The target was a BlaI/MecI/CopY family transcriptional regulator from Clostridium thermarum, possibly a single domain of that protein. The binder was an antibody Fv, numbered here sequentially along each chain. All structures and binding effects described below were computed, and none was measured.

Target sequence: MSKYNISEAEWKVMECLWKNDSLTLKQISEELKDTKWSYTTIRTMVTRLMEKGAIGADKSSTSNFKYYALAPEKECKLEETRSFLKRVFGGSISTMVATLAKQETLSKEEVAELKKIIENMEGDQ

Starting design: VH: EVQLVESGGGLVQPGGSLRLSCAASGFTISDYLMHWVRQAPGKGLEWVAKINLKTGNTYYADSVKGRFTISADTSKNTAYLQMNSLRAEDTAVYYCSRSHRRRPGYPFDYWGQGTLVTVSS VL: DIQMTQSPSSLSASVGDRVTITCRASQDIDDDLAWYQQKPGKAPKLLIYSASTLQSGVPSRFSGSRSGTDFTLTISSLQPEDFATYYCQQRYKGSIYTFGQGTKVEIK

Structure prediction before any mutation:
């Protein structure tokens, strides 16, 4: 199912590397300061992501390695979305939308935007 | 010999579109980040967009986000900038440049000659 | 976003003068700063990267230094071909690059 098997915690590291083309471990720690994770925890997650092939490292003549995402952001988000839909809504987007509609969690603006997106998909056919 | 040659500039009306090309020779763009940097007449340099050919990820300055699209065709060793919804303030010389992902600070070591885009009625 | 404040915006100098141009970063950017020279009608040319490393083929009269978030480009003895506009540029982290406003060096 998931090609990279990225955990929820590891996902935060991936978001840093998708947003910021390349980062040192120090810079990843700066981006994730609000998590209160230790340097050691972040290093462990980076190591696991490298083992999974989700990130790479540039070993330059400097002593600092720079890490970059290898796992494509759009593919990873699509896989996560599909996994969530399958697990919680039986793979049904209409069931998810119906659940949100019953809870009045969609604003009029959000409904209009969704309708526009669906109309554009039909036009692209 | 490393060379970058921009083309596709010209006169265009506000709201119009234009596509710039950056043909690279002497190196393979797939190993680099490719950039567009612009300079309005008499003004400083403004970074516009980049594409990381290793990852396929694209990045844009806020001033152009949603209107410009950077892309590349590795089989032609060429980068592109699709510019839509052009405004007068987009008038500039557009430079193509490269940076190596492994050099500290990612300096722009080679630049093209630039191509002029004029957005005027 | 990291702001780069370059000063002065212009200066007038004579051949042989020592010229100093400064860029100040709004936060710590380590040594991730480059200097470029641009002559009228030409593309920019890389002079210095990593704050102080001279690019191959650049004359040794050019030097760069760092003190905290202050970065300096120095031309030890200005030559006629050095009349140009100079830009600093940073990419410490993130998706965007920031240039200083430029410093025009003119003949006095």
């Amino acid at each position: 199912m998931s090609k990279y098997n990225i955990s929820e915690a590891e996902w935060k590291v991936m978001e840093c590397l998708w947003k910021n083309d390349s980062l040192t471990l120090k810079q990843i720690s700066e981006e994730l300061k609000d998590t209160k994770w230790s340097y050691t925890t972040i290093r462990t997650m980076v190591t696991r992501l490298m083992e999974k092939g989700a990130i790479g490292a540039d070993k330059s003549s400097t002593s600092n390695f720079k890490y970059y995402a290898l796992a494509p952001e759009k593919e990873c988000k699509l896989e996560e979305t599909r996994s969530f839909l399958k697990r919680v809504f039986g793979g049904s987007i209409s069931t998810m939308v119906a659940t949100l509609a019953k809870q009045e969690t969609l604003s009029k603006e959000e409904v209009a935007e969704l309708k526009k997106i669906i109309e554009n998909m039909e036009g692209d056919q | 010999e490393v060379q970058l040659v921009e083309s596709g500039g010209g006169l265009v009306q506000p709201g119009g579109s234009l596509r710039l090309s950056c043909a690279a020779s002497g190196f393979t763009i797939s190993d680099y980040l490719m950039h567009w940097v612009r300079q309005a007449p008499g003004k400083g340099l403004e970074w516009v967009a980049k594409i990381n050919l290793k990852t396929g990820n694209t990045y844009y300055a806020d001033s152009v986000k949603g209107r410009f699209t950077i892309s590349a065709d590795t089989s032609k060793n060429t980068a592109y900038l699709q510019m839509n919804s052009l405004r007068a303030e987009d008038t500039a010389v557009y430079y193509c440049s490269r940076s190596h992902r492994r050099r500290p600070g990612y300096p722009f070591d080679y630049w093209g000659q630039g191509t002029l885009v004029t957005v005027s009625s | 976003d990291i702001q780069m404040t370059q000063s002065p915006s212009s200066l007038s100098a004579s051949v042989g003068d020592r010229v100093t141009i400064t860029c100040r970063a709004s936060q710590d950017i380590d040594d991730d700063l480059a200097w470029y020279q641009q002559k009228p009608g030409k593309a920019p040319k890389l002079l210095i990267y990593s704050a102080s490393t001279l690019q191959s083929g650049v004359p040794s009269r050019f030097s760069g230094s760092r003190s905290g978030t202050d970065f300096t480009l120095t031309i030890s003895s200005l030559q006629p071909e050095d009349f140009a506009t100079y830009y600093c540029q940073q990419r410490y982290k993130g998706s965007i690059y920031t240039f200083g406003q430029g410093t025009k060096v003119e003949i006095k």

The site centred on the target's Asn20–Ser22 loop, flanked by a helix bearing Lys26, Gln27, Glu30 and Glu31 and by strands bearing Asp58, Lys66 and Tyr68. Initially, heavy-chain CDR-H2 met Asp21 and Tyr68, CDR-H3 reached Ser22 and Asp58, and the light chain faced the helix and loop.

Valine in place of heavy-chain Thr55 had a positive predicted effect and became the current lead. Threonine had only grazed the target's Tyr68 and Ala69, whereas valine lay against Ala69 and Leu70 and formed a backbone hydrogen bond with Glu73. The pose also shifted: heavy-chain Asn57 gained hydrogen bonds to the target's Trp18 backbone and Glu73, while heavy-chain Asn52 and Tyr59 lost theirs to Asp21. The benefit may have reflected this rearrangement more than valine's hydrophobicity.

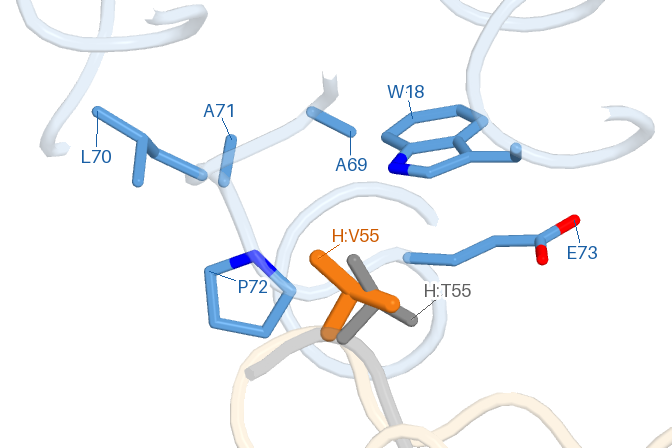
Valine (orange) in place of heavy-chain Thr55 (gray, overlaid on the new pose), near target Ala69, Leu70 and Glu73 (blue). Each close-up shows one of several predicted models, with close polar atoms joined by dashes; a bond that most other predictions lack is treated as absent in the text.

For histidine in place of light-chain Tyr92 with tyrosine in place of light-chain Ser95, the predicted effect was strongly negative. Tyr92 had hydrogen-bonded to the target's Gln27, and Ser95 to Asn20. The variant could not be placed reliably on the target, and neither swap could be singled out.

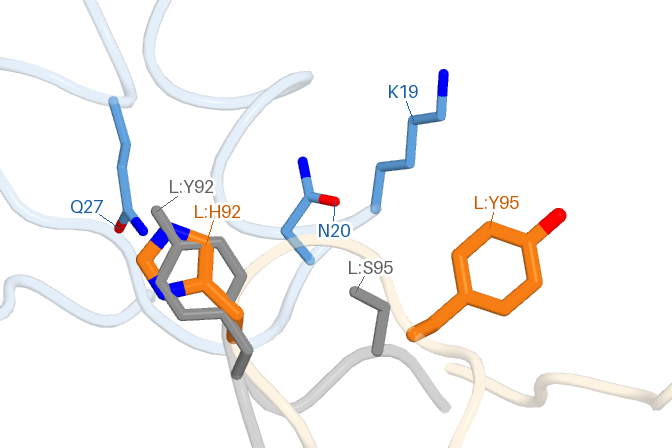
Histidine and tyrosine in place of light-chain Tyr92 and Ser95, with target Asn20 and Gln27.

Serine in place of light-chain Asp31 gave a negative predicted effect. Neither residue touched the target consistently, so direct contacts offered no explanation. Elsewhere, contacts were rearranged, with heavy-chain Pro104 losing its packing against the target's Ser22 and Asp58.

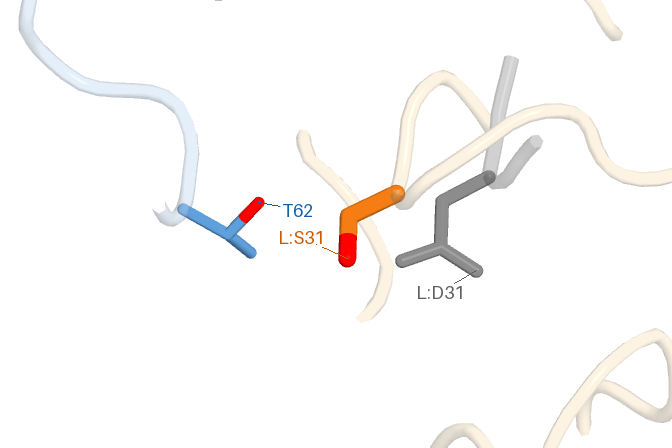
Serine in place of light-chain Asp31, with target Thr62.

With proline in place of heavy-chain Arg101, the predicted effect was negative. Arginine had brushed the target's Tyr68 and Leu70, and proline brushed only Tyr68. So little contact was at stake that proline's constraint on the CDR-H3 backbone seemed a likelier cause.

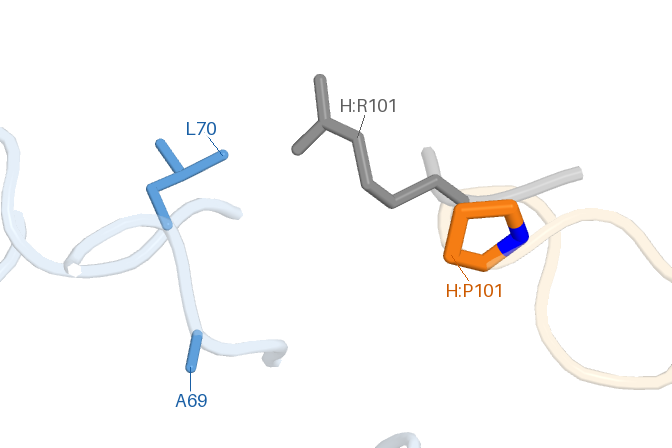
Proline in place of heavy-chain Arg101, with target Ala69 and Leu70.

Leucine in place of light-chain Ser95 had a strongly negative predicted effect. Serine's hydroxyl could hydrogen-bond to the target's Asn20, which leucine's side chain could not, and no dependable binding mode emerged. Together with the earlier tyrosine variant, this suggested that bulky, hydrophobic side chains fitted poorly beside this polar loop.

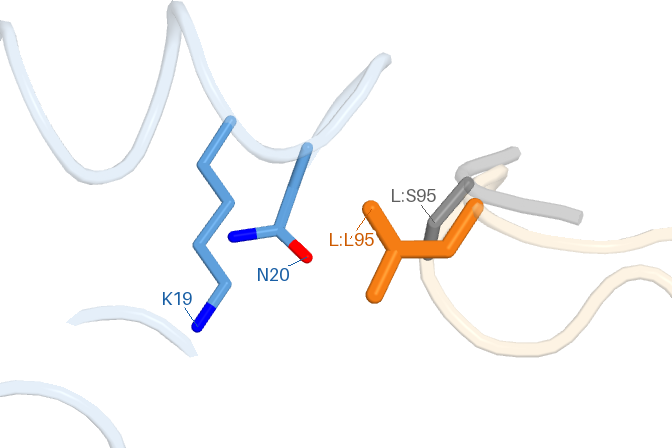
Leucine in place of light-chain Ser95, with target Lys19 and Asn20.

The next variant combined leucine in place of heavy-chain Pro104 with histidine in place of light-chain Lys93, and its predicted effect was negative. Proline had nestled among the target's Ser22, Asp58, Lys66 and Tyr68; leucine gained a backbone hydrogen bond to Asp58 but let go of Ser22 and Tyr68. Histidine only skimmed the target, losing lysine's packing against Leu23 and Gln27, its backbone bonds to Asp21 and Ser22, and its salt bridge with Glu31. Either swap could have been responsible.

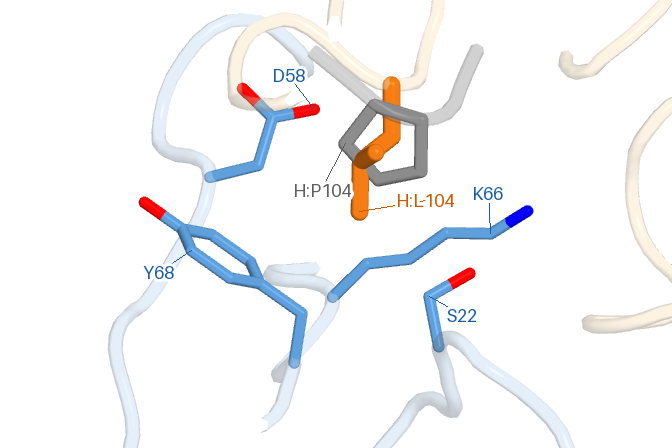
Leucine in place of heavy-chain Pro104, with target Ser22, Asp58, Lys66 and Tyr68.

Asparagine in place of heavy-chain Arg102, paired with tyrosine in place of light-chain Asp30, produced a large negative predicted effect. Arginine had rested against the target's Tyr68, while aspartate had been marginally in touch with Gln27. Shortening the arginine may have removed useful packing, but the variant's placement was too uncertain to tell, and the swaps were not separated.

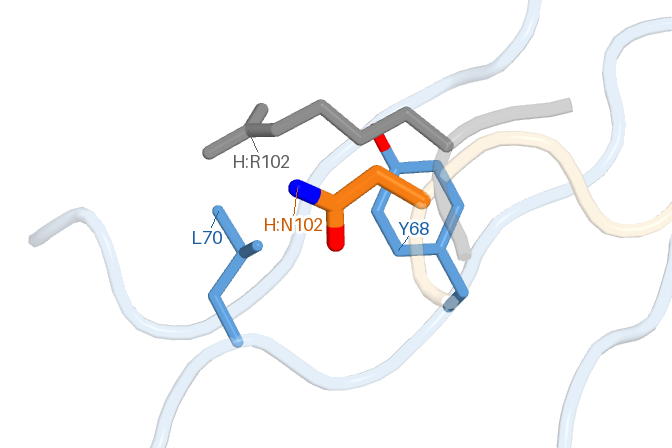
Asparagine in place of heavy-chain Arg102, with target Tyr68 and Leu70.

Alanine in place of heavy-chain Arg101, paired with tyrosine in place of heavy-chain Gly105, produced a positive predicted effect, and both were carried forward. Alanine, like arginine, made only a glancing contact with the target's Tyr68. Where glycine had scarcely reached the target, tyrosine lay against Asp58, Ser61 and Lys66, hydrogen-bonding to Asp58 through its own backbone and also to the backbone of Asn64. Filling this space plausibly helped, although neither swap was tested alone.

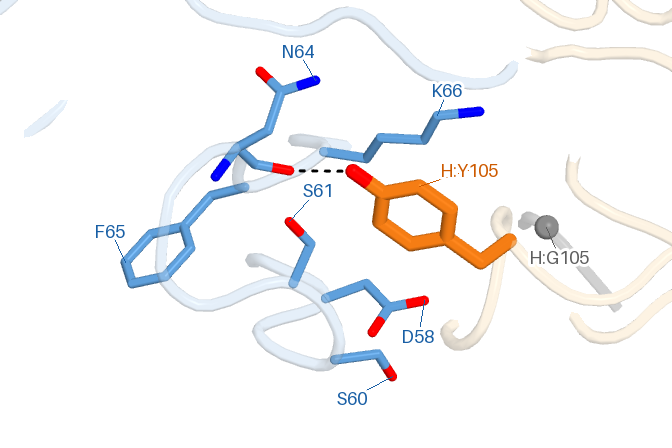
Tyrosine in place of heavy-chain Gly105, with target Asp58, Ser61, Asn64 and Lys66.

For asparagine in place of light-chain Tyr92 with glutamate in place of light-chain Ser95, the predicted effect was negative. Tyrosine's light contact with the target's Gln27 and Glu30 disappeared, while glutamate, like serine in the current lead, only brushed the loop at Asn20. Light-chain Asp30 and Lys93 also lost hydrogen bonds to the target's Gln27 and Asp21, respectively, so the cost may have been indirect.

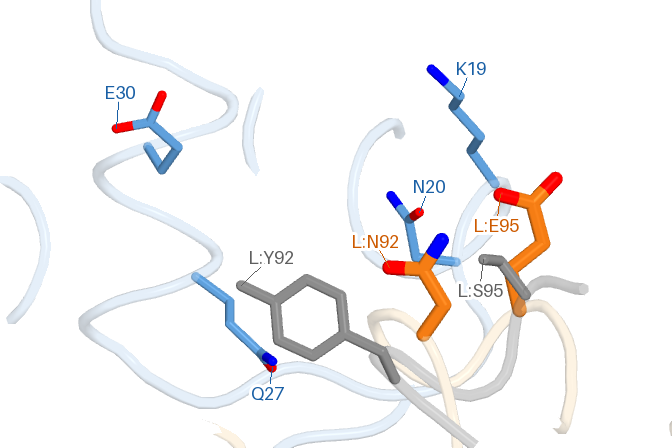
Asparagine and glutamate in place of light-chain Tyr92 and Ser95, with target Asn20, Gln27 and Glu30.

A strongly negative predicted effect followed from phenylalanine in place of heavy-chain Asn57. The asparagine had linked the target's Trp18 backbone and Glu73 through hydrogen bonds, and the variant had no trustworthy modelled position. A large ring without polar groups was probably ill suited to this spot.

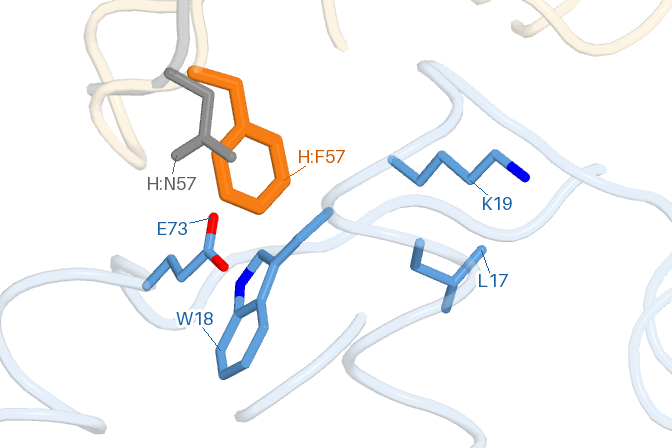
Phenylalanine in place of heavy-chain Asn57, overlaid on the earlier pose, with target Trp18 and Glu73.

With asparagine in place of heavy-chain Lys50 and phenylalanine in place of heavy-chain Tyr105, the predicted effect was strongly negative. Lysine had formed a salt bridge with the target's Asp21, and tyrosine had hydrogen-bonded to the Asn64 backbone. The swaps removed a charge and a hydroxyl, and either loss might explain why no convincing complex was obtained.

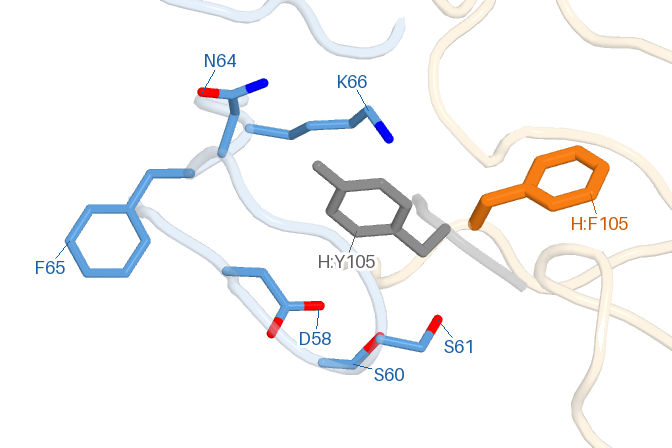
Phenylalanine in place of heavy-chain Tyr105, with target Asp58, Ser61, Asn64 and Lys66.

Leucine in place of heavy-chain Lys54, together with tyrosine in place of light-chain Lys93, had a positive predicted effect, making this variant the current lead. Leucine leaned on the target's Tyr68, where lysine had leaned on Leu70. Tyrosine kept the packing against the target's Leu23 and Gln27 but gave up the Glu31 salt bridge and the backbone bonds to Asp21 and Ser22. Neighbouring light-chain Tyr92 gained a backbone hydrogen bond to Gln27. Nonpolar packing may have outweighed the lost polar contacts, though each swap's share was unknown.

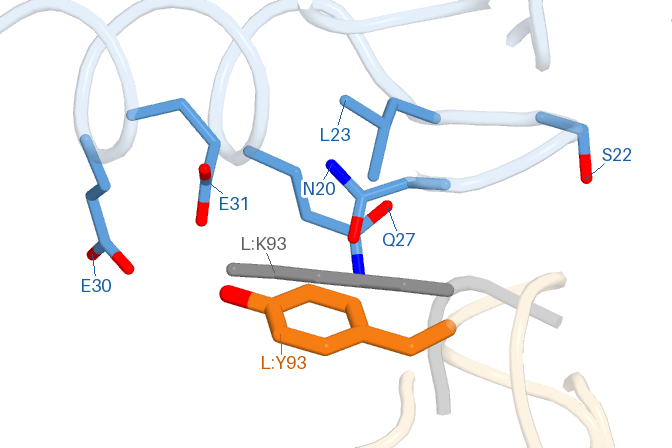
Tyrosine in place of light-chain Lys93, with target Leu23, Gln27 and Glu31.

The predicted effect of methionine in place of heavy-chain Phe108 with aspartate in place of light-chain Ser95 was neutral, and the current lead stood. Neither residue at heavy-chain position 108 engaged the target steadily. Aspartate turned serine's faint contact with the target's Asn20 into packing and a backbone hydrogen bond, without net gain.

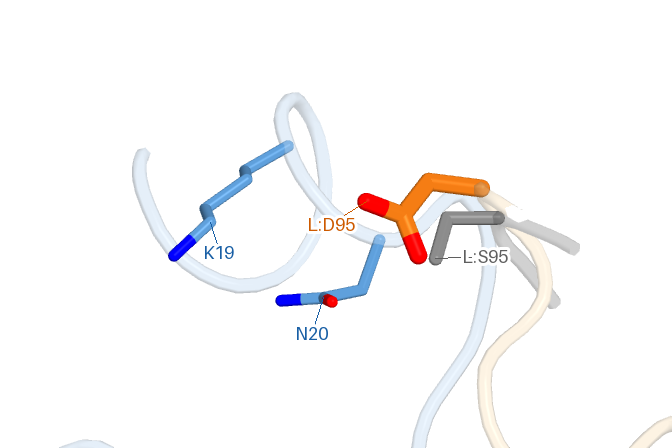
Aspartate in place of light-chain Ser95, with target Lys19 and Asn20.

Threonine in place of heavy-chain Val55, combined with methionine in place of heavy-chain Phe108, also had a neutral predicted effect. Threonine retained valine's contact with the target's Ala69 but not with Leu70 or Pro72, while heavy-chain Asn57 recovered a hydrogen bond to the target's Trp18 backbone. Methionine again made no lasting contact.

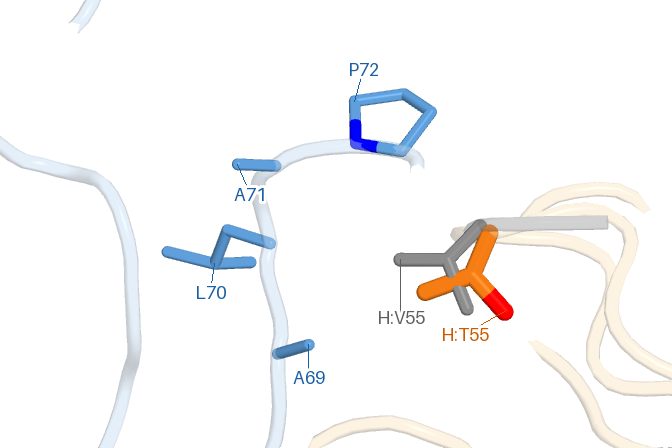
Threonine in place of heavy-chain Val55, with target Ala69, Leu70 and Pro72.

Tested alone, aspartate in place of light-chain Ser95 was neutral in its predicted effect and was not kept. It again packed and bonded backbone to backbone with the target's Asn20. This position appeared to accept a short polar residue, unlike leucine.

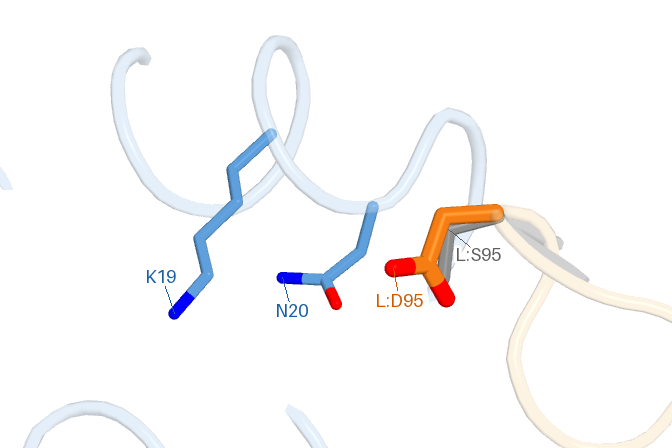
Aspartate alone in place of light-chain Ser95, with target Lys19 and Asn20.

For threonine alone in place of heavy-chain Val55, the predicted effect was negligible, and valine was retained. Packing against the target's Leu70 and Pro72 was lost, perhaps offset as heavy-chain Asn57 bonded to the Trp18 backbone and light-chain Tyr93 reached Asn20. Valine's early advantage therefore seemed to depend on the surrounding design.

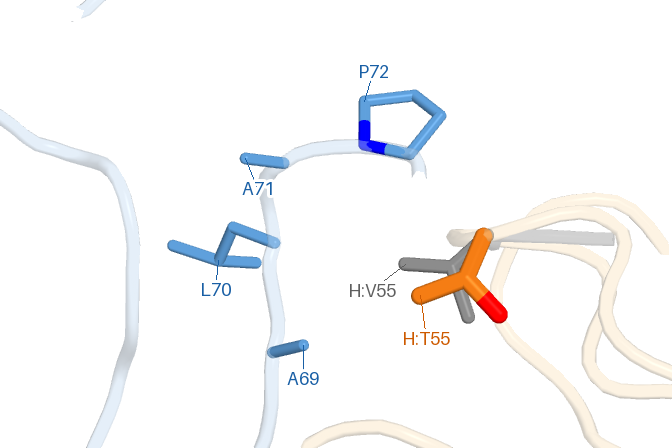
Threonine alone in place of heavy-chain Val55, with target Ala69, Leu70 and Pro72.

The best design overall carried heavy-chain Leu54, Val55, Ala101 and Tyr105 and light-chain Tyr93. Its predicted binding was far better than that of the starting design, and its interface was modelled with confidence.

Final design: VH: EVQLVESGGGLVQPGGSLRLSCAASGFTISDYLMHWVRQAPGKGLEWVAKINLLVGNTYYADSVKGRFTISADTSKNTAYLQMNSLRAEDTAVYYCSRSHARRPYYPFDYWGQGTLVTVSS VL: DIQMTQSPSSLSASVGDRVTITCRASQDIDDDLAWYQQKPGKAPKLLIYSASTLQSGVPSRFSGSRSGTDFTLTISSLQPEDFATYYCQQRYYGSIYTFGQGTKVEIK

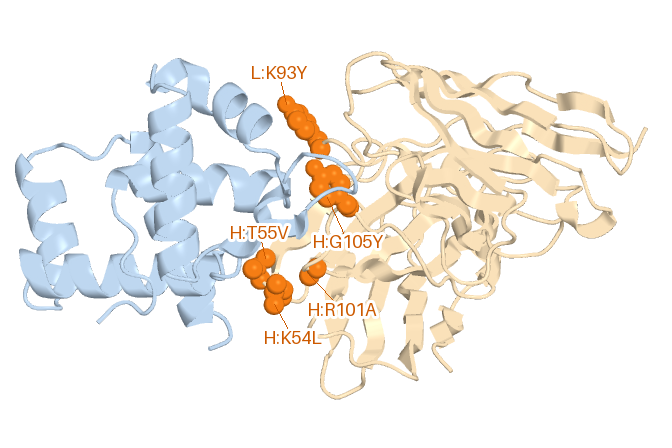
The final complex, with the target pale blue, the binder pale orange and the changed side chains as orange spheres.

Overall, the predictions favored polar anchors surrounded by close packing. The anchors were a positive charge at heavy-chain 50 for the target's Asp21 and a small hydrogen-bonding side chain at heavy-chain 57 for Glu73, with light-chain Asp28 and Asp32 pairing with the target's Lys26 and Lys66. Heavy-chain Leu54, Arg102, Pro104 and Tyr105 covered the target's Asp58, Lys66 and Tyr68, and either valine or threonine served at heavy-chain 55 beside Ala69. Light-chain Tyr92 and Tyr93 covered the target's Gln27 and Leu23, although support for many of these residues came only from paired swaps or modelled contacts. Light-chain 95, beside the target's Asn20, was best kept short and polar. The predictions argued against bulky hydrophobic residues there or at heavy-chain 57, against proline at heavy-chain 101, and against serine at light-chain 31.